The starting design is a 63-residue minibinder that lays two helices against a DUF2622 domain-containing protein. All structures and binding outcomes here are computed predictions, not experimental measurements.

Target sequence: MSKYIVRVELRDSESADYNELHEKMNAFGFYRFAKFTGSDDFYNLPDAEYMFYGTKATETVSYVGHLAKNVAEKIRKNPKVVVTEVKDLFQLGLDKF

Starting design: LRELLAEVRRQYAASNRIFNGLLKKADRRGDEAAFAAIVDAFRKVAQGFVAIIDELERRIAAQ

Here is the predicted structure of the unmutated complex.
């Protein structure tokens, strides 16, 4: 199972747009929480970041990036999207989920 | 109509809490196959809720 950190930044956005973004992203498997290596708990990710769990071989870095862009475009045109496949995650100071 | 939308949003939130609890349990067991299955199932359910929410919002906007 692949793990991806996805960062999305909307262009020309208002604060309410991010509430809608999070709702729609969650429905497509982009979660605002993640488990970090060596922890028993899940934590809330920093703003603009999502965890995506790749459960299928077709869910590559580019596939996940296009999916995130397509979802975010329902709200604002031409969003900025970065996808990183991760092996381990480390955090300090995040709140438990 | 607004009241129905609010209820659908409450049920979606409750569904999210249930699936998040299942993810935590699968993770604690180290059961990666169960975790993946829960992720796959949750995407389908969540997309269904969002589709209902979008439809109700469209109908409210048309009033």

On helix 1, binder Arg9, Tyr12 and Asn16 meet target Glu23 and Asn26, while binder Asn20, Leu23, Lys24 and Asp27 lie along a patch formed by target Phe33, Phe42 and Phe97. Helix 2 runs from target Met1 and Tyr53, past Thr55, to the target helix bearing Lys24, Ala27 and Phe28.

## Trial 1: R9L+A46G+Q47R

R9L+A46G+Q47R greatly weakens predicted binding compared with the starting design. Beforehand, binder Arg9 forms a salt bridge with target Glu23, and binder Ala46 and Gln47 rest on target Ala27 and Phe28. The variant cannot be placed reliably on the target. Losing a charge pair and putting flexible glycine in a helix could both hurt, but neither effect is isolated.

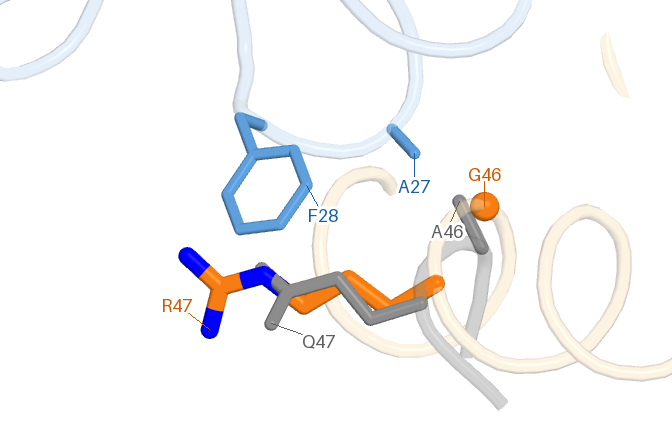
Q47R and A46G beside target Ala27 and Phe28, with old side chains in gray, new ones in orange and target residues in blue. Here and below, any dashes link polar atoms that lie close in one sampled model; some don't hold up in repeat predictions, and the text doesn't count them.

## Trial 2: E57Q

The predicted binding outcome for E57Q, compared with the starting design, is a gain. Binder Glu57, on helix 2, has no lasting contact, and its replacement only grazes target Glu20 and Lys24. Removing a negative charge near target Glu20 may ease repulsion. E57Q is carried forward.

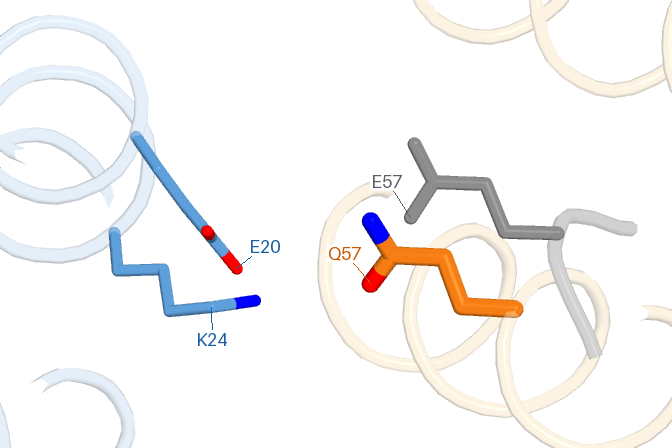
E57Q with target Glu20 and Lys24.

## Trial 3: D27S

In terms of predicted binding, D27S is neither a gain nor a loss relative to the best design so far. On helix 1, serine keeps the aspartate's contact with target Phe42 but gives up its salt bridge to target Lys35, which therefore seems dispensable. Elsewhere, binder Phe42 picks up target Tyr31, while binder Tyr12 loses a hydrogen bond to the target Ala27 backbone. The variant is set aside.

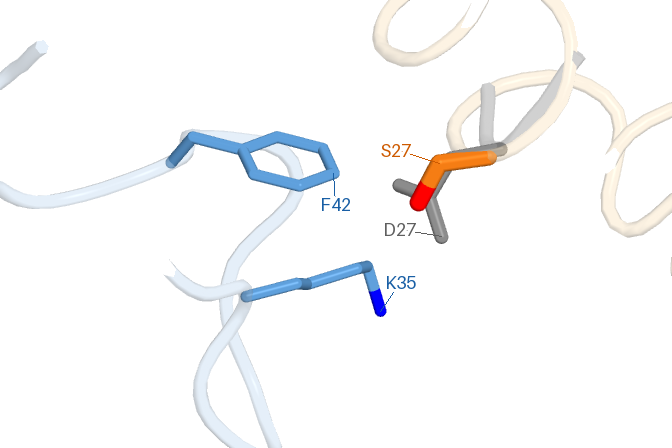
D27S with target Lys35 and Phe42.

## Trial 4: Q47W

Q47W is predicted to weaken binding sharply. Binder Gln47, on helix 2, lies against target Ala27 and Phe28 and hydrogen-bonds to the Ala27 backbone. Tryptophan retains that bond and the Phe28 contact but loses the packing against Ala27. Its bulky ring may fit poorly here, though so small a contact change hardly explains so large a loss.

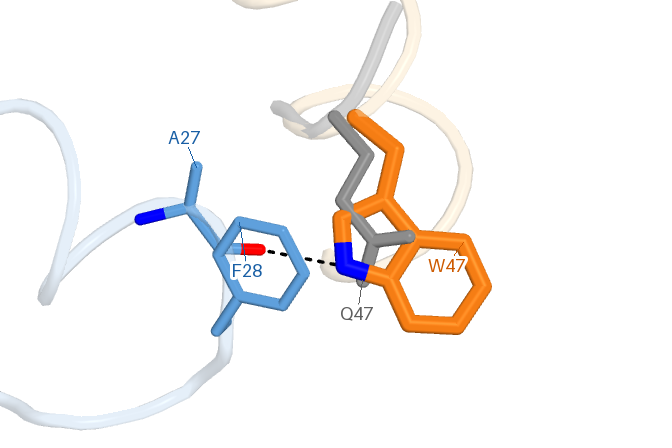
Q47W with target Ala27 and Phe28.

## Trial 5: A36S

The computed outcome for A36S, against the best design so far, is a wash. Binder Ala36, on helix 2, just brushes target Met1 and Thr55. Serine sits more firmly on Thr55, while binder Tyr12 loses its bond to the target Ala27 backbone. Either small side chain appears to fit, and alanine stays.

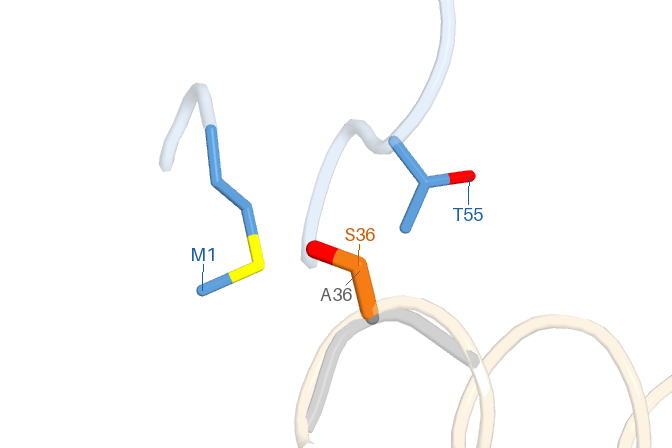
A36S with target Met1 and Thr55.

## Trial 6: D40Y+R43Q+Q47Y

In terms of modelled binding, D40Y+R43Q+Q47Y is a large step backward. All three sit on helix 2, where binder Asp40 and Arg43 pair with target Lys56 and Glu59, and binder Gln47 bonds to the target Ala27 backbone. No dependable bound arrangement emerges for the variant. Removing both charges while adding two aromatic rings plausibly spoils this polar stretch, but the blame cannot be divided.

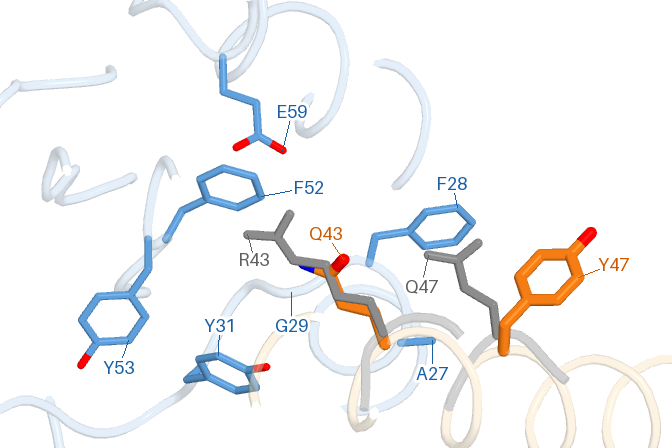
R43Q and Q47Y with target residues including Ala27, Phe28, Phe52 and Glu59.

## Trial 7: I18V+D27S+A41K

I18V+D27S+A41K improves predicted binding. Binder positions 18, on helix 1, and 41, on helix 2, have no persistent target contact before or after. Binder Ser27 again keeps target Phe42 and releases Lys35, and binder Phe42 gains target Tyr31. Since D27S alone is neutral, the benefit presumably involves one or both of its companions, in a way the contacts do not explain. All three are carried forward with E57Q.

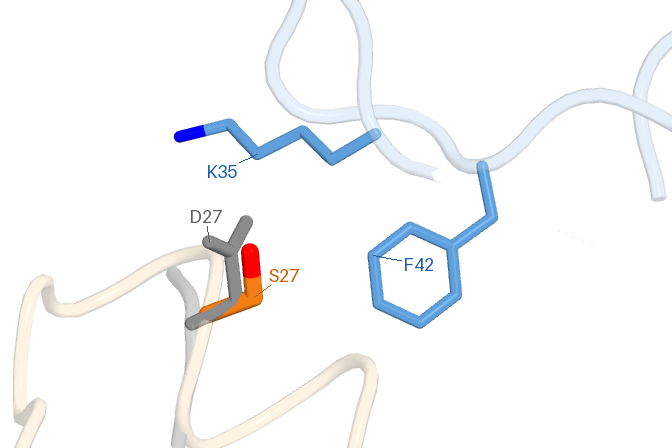
D27S beside target Lys35 and Phe42.

## Trial 8: R9H+N20M+F35I

The predicted outcome for R9H+N20M+F35I, compared with the best design so far, is a heavy loss. On helix 1, binder His9 lacks arginine's salt bridge to target Glu23, and binder Met20 keeps target Phe33 but loses Phe97. On helix 2, binder Phe35 spans target Met1, Phe42 and Tyr53, whereas isoleucine reaches only Met1. Binder Tyr12 and Lys24 also lose hydrogen bonds to the target backbone, so the damage may be cumulative.

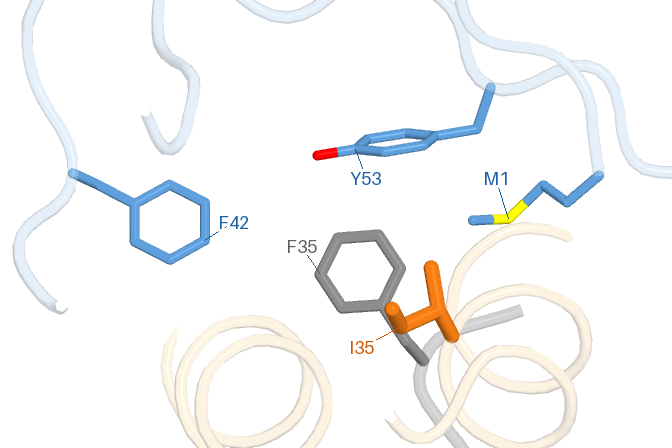
F35I with target Met1, Phe42 and Tyr53.

## Trial 9: N16H+S27E+D40S

In terms of expected binding, N16H+S27E+D40S is a major step backward. In the best design so far, binder Asn16 hydrogen-bonds to target Asn26, binder Ser27 touches target Phe42, and binder Asp40 engages target Thr55 and Lys56. The variant's placement is too uncertain to read new contacts. Disturbing polar links on both helices at once is a possible cause.

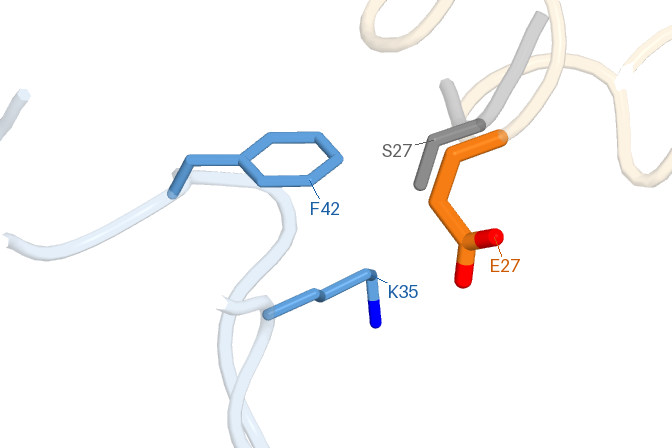
S27E with target Lys35 and Phe42.

## Trial 10: N20I

N20I strengthens binding in the prediction. Binder Asn20, on helix 1, lies against target Phe33 and Phe97, and isoleucine keeps both while adding target Phe42. A branched hydrocarbon probably suits these rings better than a polar amide does. The gain comes even though binder Lys24 loses its packing and hydrogen bond with target Phe97. N20I is carried forward.

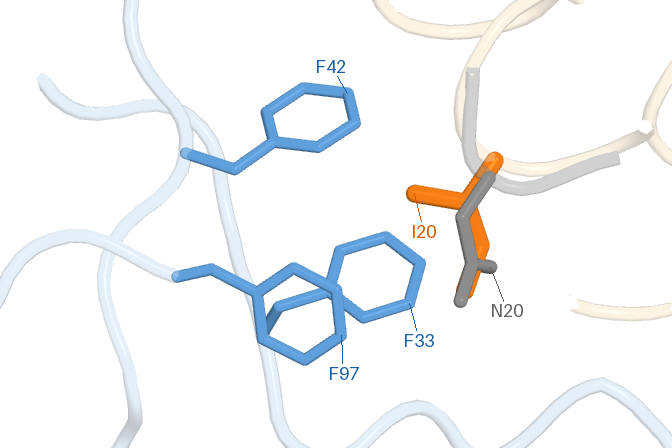
N20I with target Phe33, Phe42 and Phe97.

## Trial 11: R9P+A36Y+Q47L

The modelled outcome for R9P+A36Y+Q47L, against the best design so far, is a loss. Binder Tyr36 spreads over target Met1, Tyr53, Gly54 and Thr55, well beyond alanine's reach, while binder Leu47 keeps glutamine's packing without its hydrogen bond. Proline removes the salt bridge to target Glu23, and nearby binder Tyr12 lets go of target Glu23 and Asn26. A proline-distorted helix 1 could outweigh the added packing, though this is not tested separately.

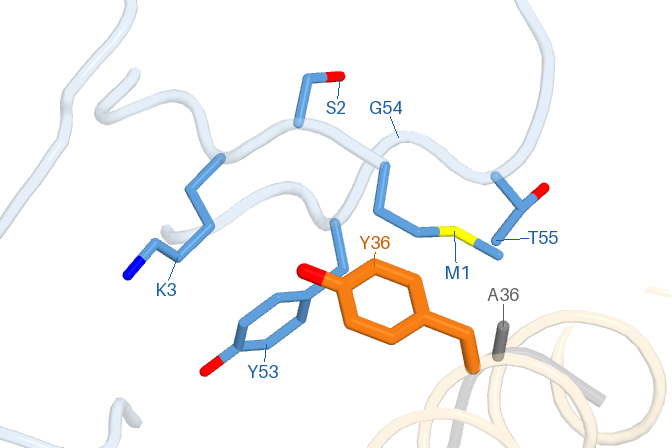
A36Y with target residues including Met1, Tyr53, Gly54 and Thr55.

## Trial 12: V39S

In terms of computed binding, V39S is level with the best design so far. Binder Val39, on helix 2, presses against target Thr55, whereas serine only skims target Tyr31. Binder Leu23 shifts from target Phe33 to Tyr31, binder Phe35 loses target Phe42, and binder Asp40 loses its hydrogen bond to target Thr55. The interface seems to absorb this rearrangement, and valine stays.

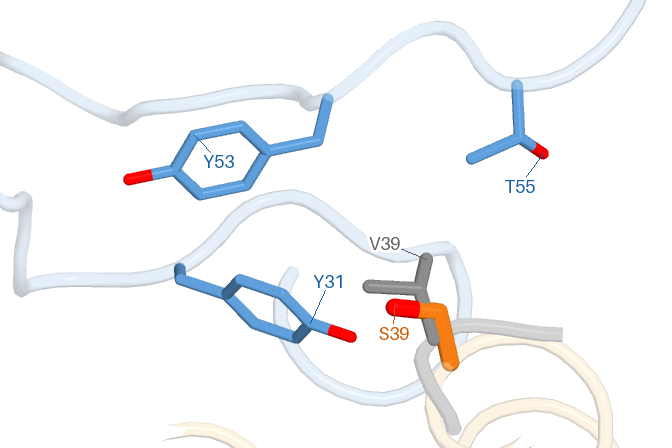
V39S with target Tyr31, Tyr53 and Thr55.

## Trial 13: L23V+F35Y+V39H

L23V+F35Y+V39H severely weakens predicted binding. The shorter binder Val23 no longer reaches target Phe33, and binder Tyr35 loses target Phe42. Binder His39 leaves target Thr55 for Gly29 and Tyr31, hydrogen-bonding to the latter, while binder Arg43 loses target Phe52 and the Tyr53 backbone. Thinner packing on the aromatic patch and crowding by histidine may both contribute.

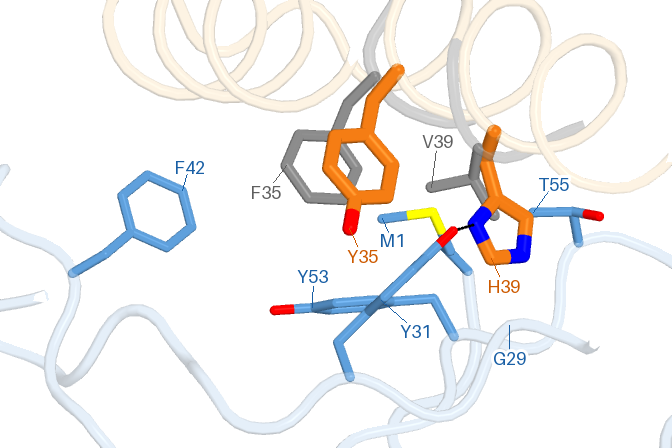
V39H and F35Y with target Met1, Gly29, Tyr31, Phe42, Tyr53 and Thr55.

## Trial 14: R43K

The predicted outcome for R43K, compared with the best design so far, is a wash. On helix 2, lysine preserves arginine's salt bridge to target Glu59 and its packing against target Gly29 and Phe52. It adds target Phe28 but drops the hydrogen bond to the target Tyr53 backbone. Either long, positive side chain appears to serve, and arginine is retained.

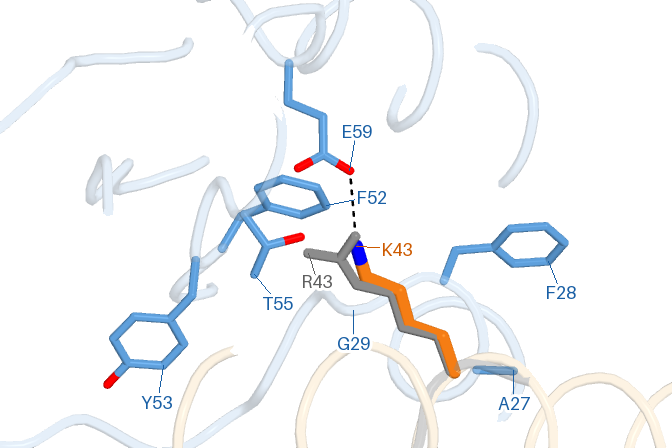
R43K with target residues including Phe28, Gly29, Phe52, Tyr53 and Glu59.

## Trial 15: D54I

In terms of predicted binding, D54I is a step backward. Binder Asp54, on helix 2, forms a salt bridge with target Lys24, which isoleucine scarcely contacts. On the other helix, binder Tyr12 and Asn16 lose their hydrogen bonds to target Asn26, and Tyr12 also loses its bond to the target Glu23 backbone. The cost may come from this wider disturbance more than from the missing charge.

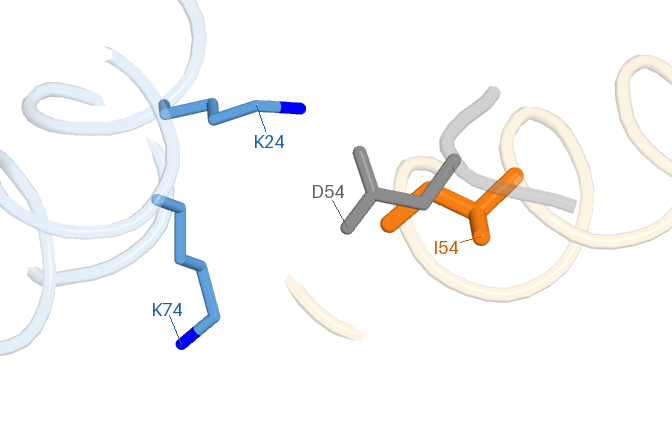
D54I with target Lys24 and Lys74.

## Trial 16: R43P

R43P weakens modelled binding. Binder Arg43 reaches target Phe52, the Tyr53 backbone and Glu59, while proline makes only faint contact with target Ala27, Gly29 and Tyr31. Binder Glu32 also comes away from target Met1. Proline lacks the length and charge that arginine and lysine share, and it may also bend helix 2.

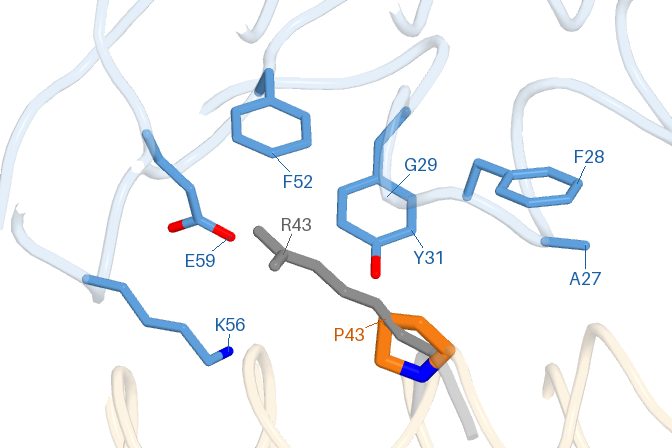
R43P with target residues including Ala27, Gly29, Tyr31, Phe52 and Glu59.

## Trial 17: E32K

The computed outcome for E32K, against the best design so far, is essentially no change. Binder Glu32, early in helix 2, leans on target Met1, and lysine finds no regular partner. Neither that contact nor the sign of the charge seems to matter much. Glutamate stays.

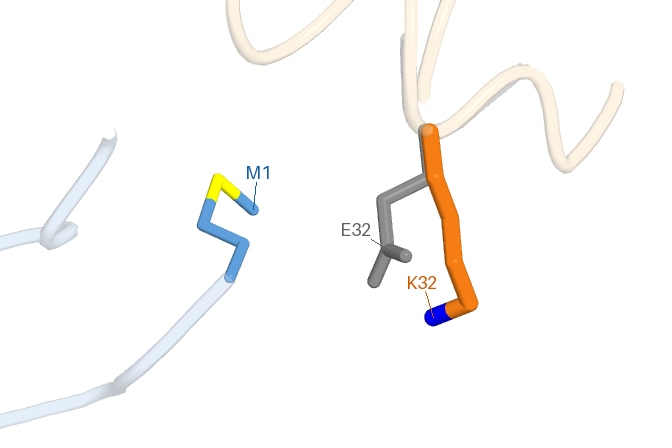
E32K with target Met1.

## Trial 18: I20Y+A36S+D54A

In terms of expected binding, I20Y+A36S+D54A is neither a gain nor a loss. Binder Tyr20 keeps target Phe33 and Phe97 and trades target Phe42 for a hydrogen bond to target Asn26. Binder Lys24 regains target Phe97, while binder Leu23 loses target Phe33. Binder Ser36 makes only light contact, and binder Ala54 gives up the salt bridge to target Lys24. That bridge thus appears nonessential here, although gains and losses may be cancelling. The variant is not kept.

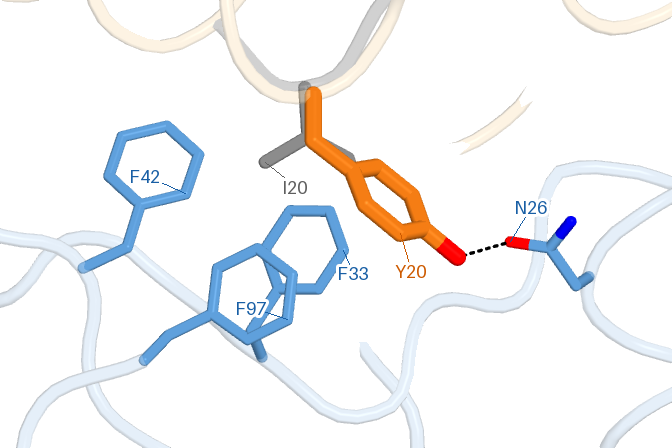
I20Y with target Asn26, Phe33, Phe42 and Phe97.

## Trial 19: A46V

A46V is predicted to weaken binding greatly. Both alanine and valine at this helix 2 position sit against target Ala27. With valine, however, binder Gln47 loses its packing there and binder Tyr12 loses hydrogen bonds to target Glu23 and Asn26, although binder Ser27 gains target Lys35. The branched side chain probably wedges open a closely fitted part of the interface.

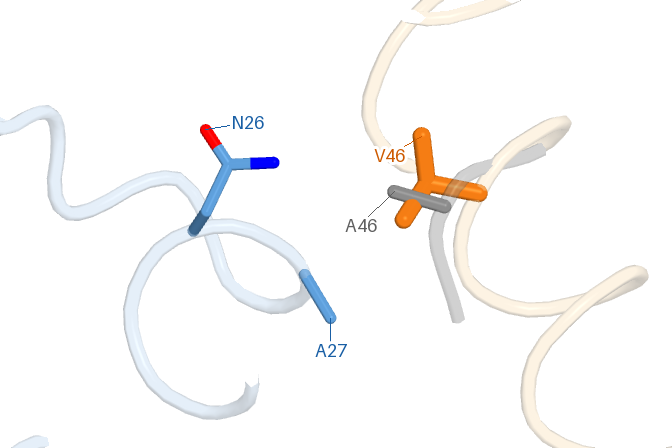
A46V with target Asn26 and Ala27.

## The final design and what the target wants

The best design overall carries I18V+N20I+D27S+A41K+E57Q. It is predicted to bind far better than the starting design, and its interface is modelled with confidence.

Final design: LRELLAEVRRQYAASNRVFIGLLKKASRRGDEAAFAAIVDKFRKVAQGFVAIIDELQRRIAAQ

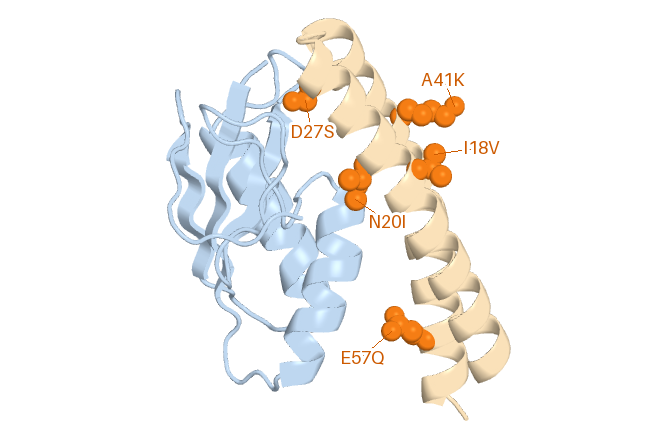
The whole final complex, with the target in pale blue, the binder in pale orange and side chains that differ from the start as orange spheres.

The predictions favor hydrophobic cover for target Phe33, Phe42 and Phe97. Isoleucine at binder position 20 has the clearest support. Binder Leu23 and Phe35 extend that cover, though their replacements lose ground only in combination with other mutations.

Opposite target Ala27 and Phe28, the predictions favor a close fit, with small alanine at binder position 46 and glutamine at 47. Binder position 43 is best served by arginine or lysine, long enough to lie on target Phe52 and pair with Glu59. Neutral glutamine is preferred to glutamate at binder position 57.

The polar links from binder Arg9, Tyr12 and Asn16 to target Glu23 and Asn26 look worth preserving, since several weaker variants lose some of them. Binder Asp40 and Asp54 complement target Lys56 and Lys24, although neither salt bridge is shown to be essential. Binder positions 27, 36 and 39 each tolerate serine, and position 32 tolerates a charge reversal.

The clearest things to avoid, on these predictions, are added bulk at binder positions 46 and 47, isoleucine at 54, and proline within the contacting helices.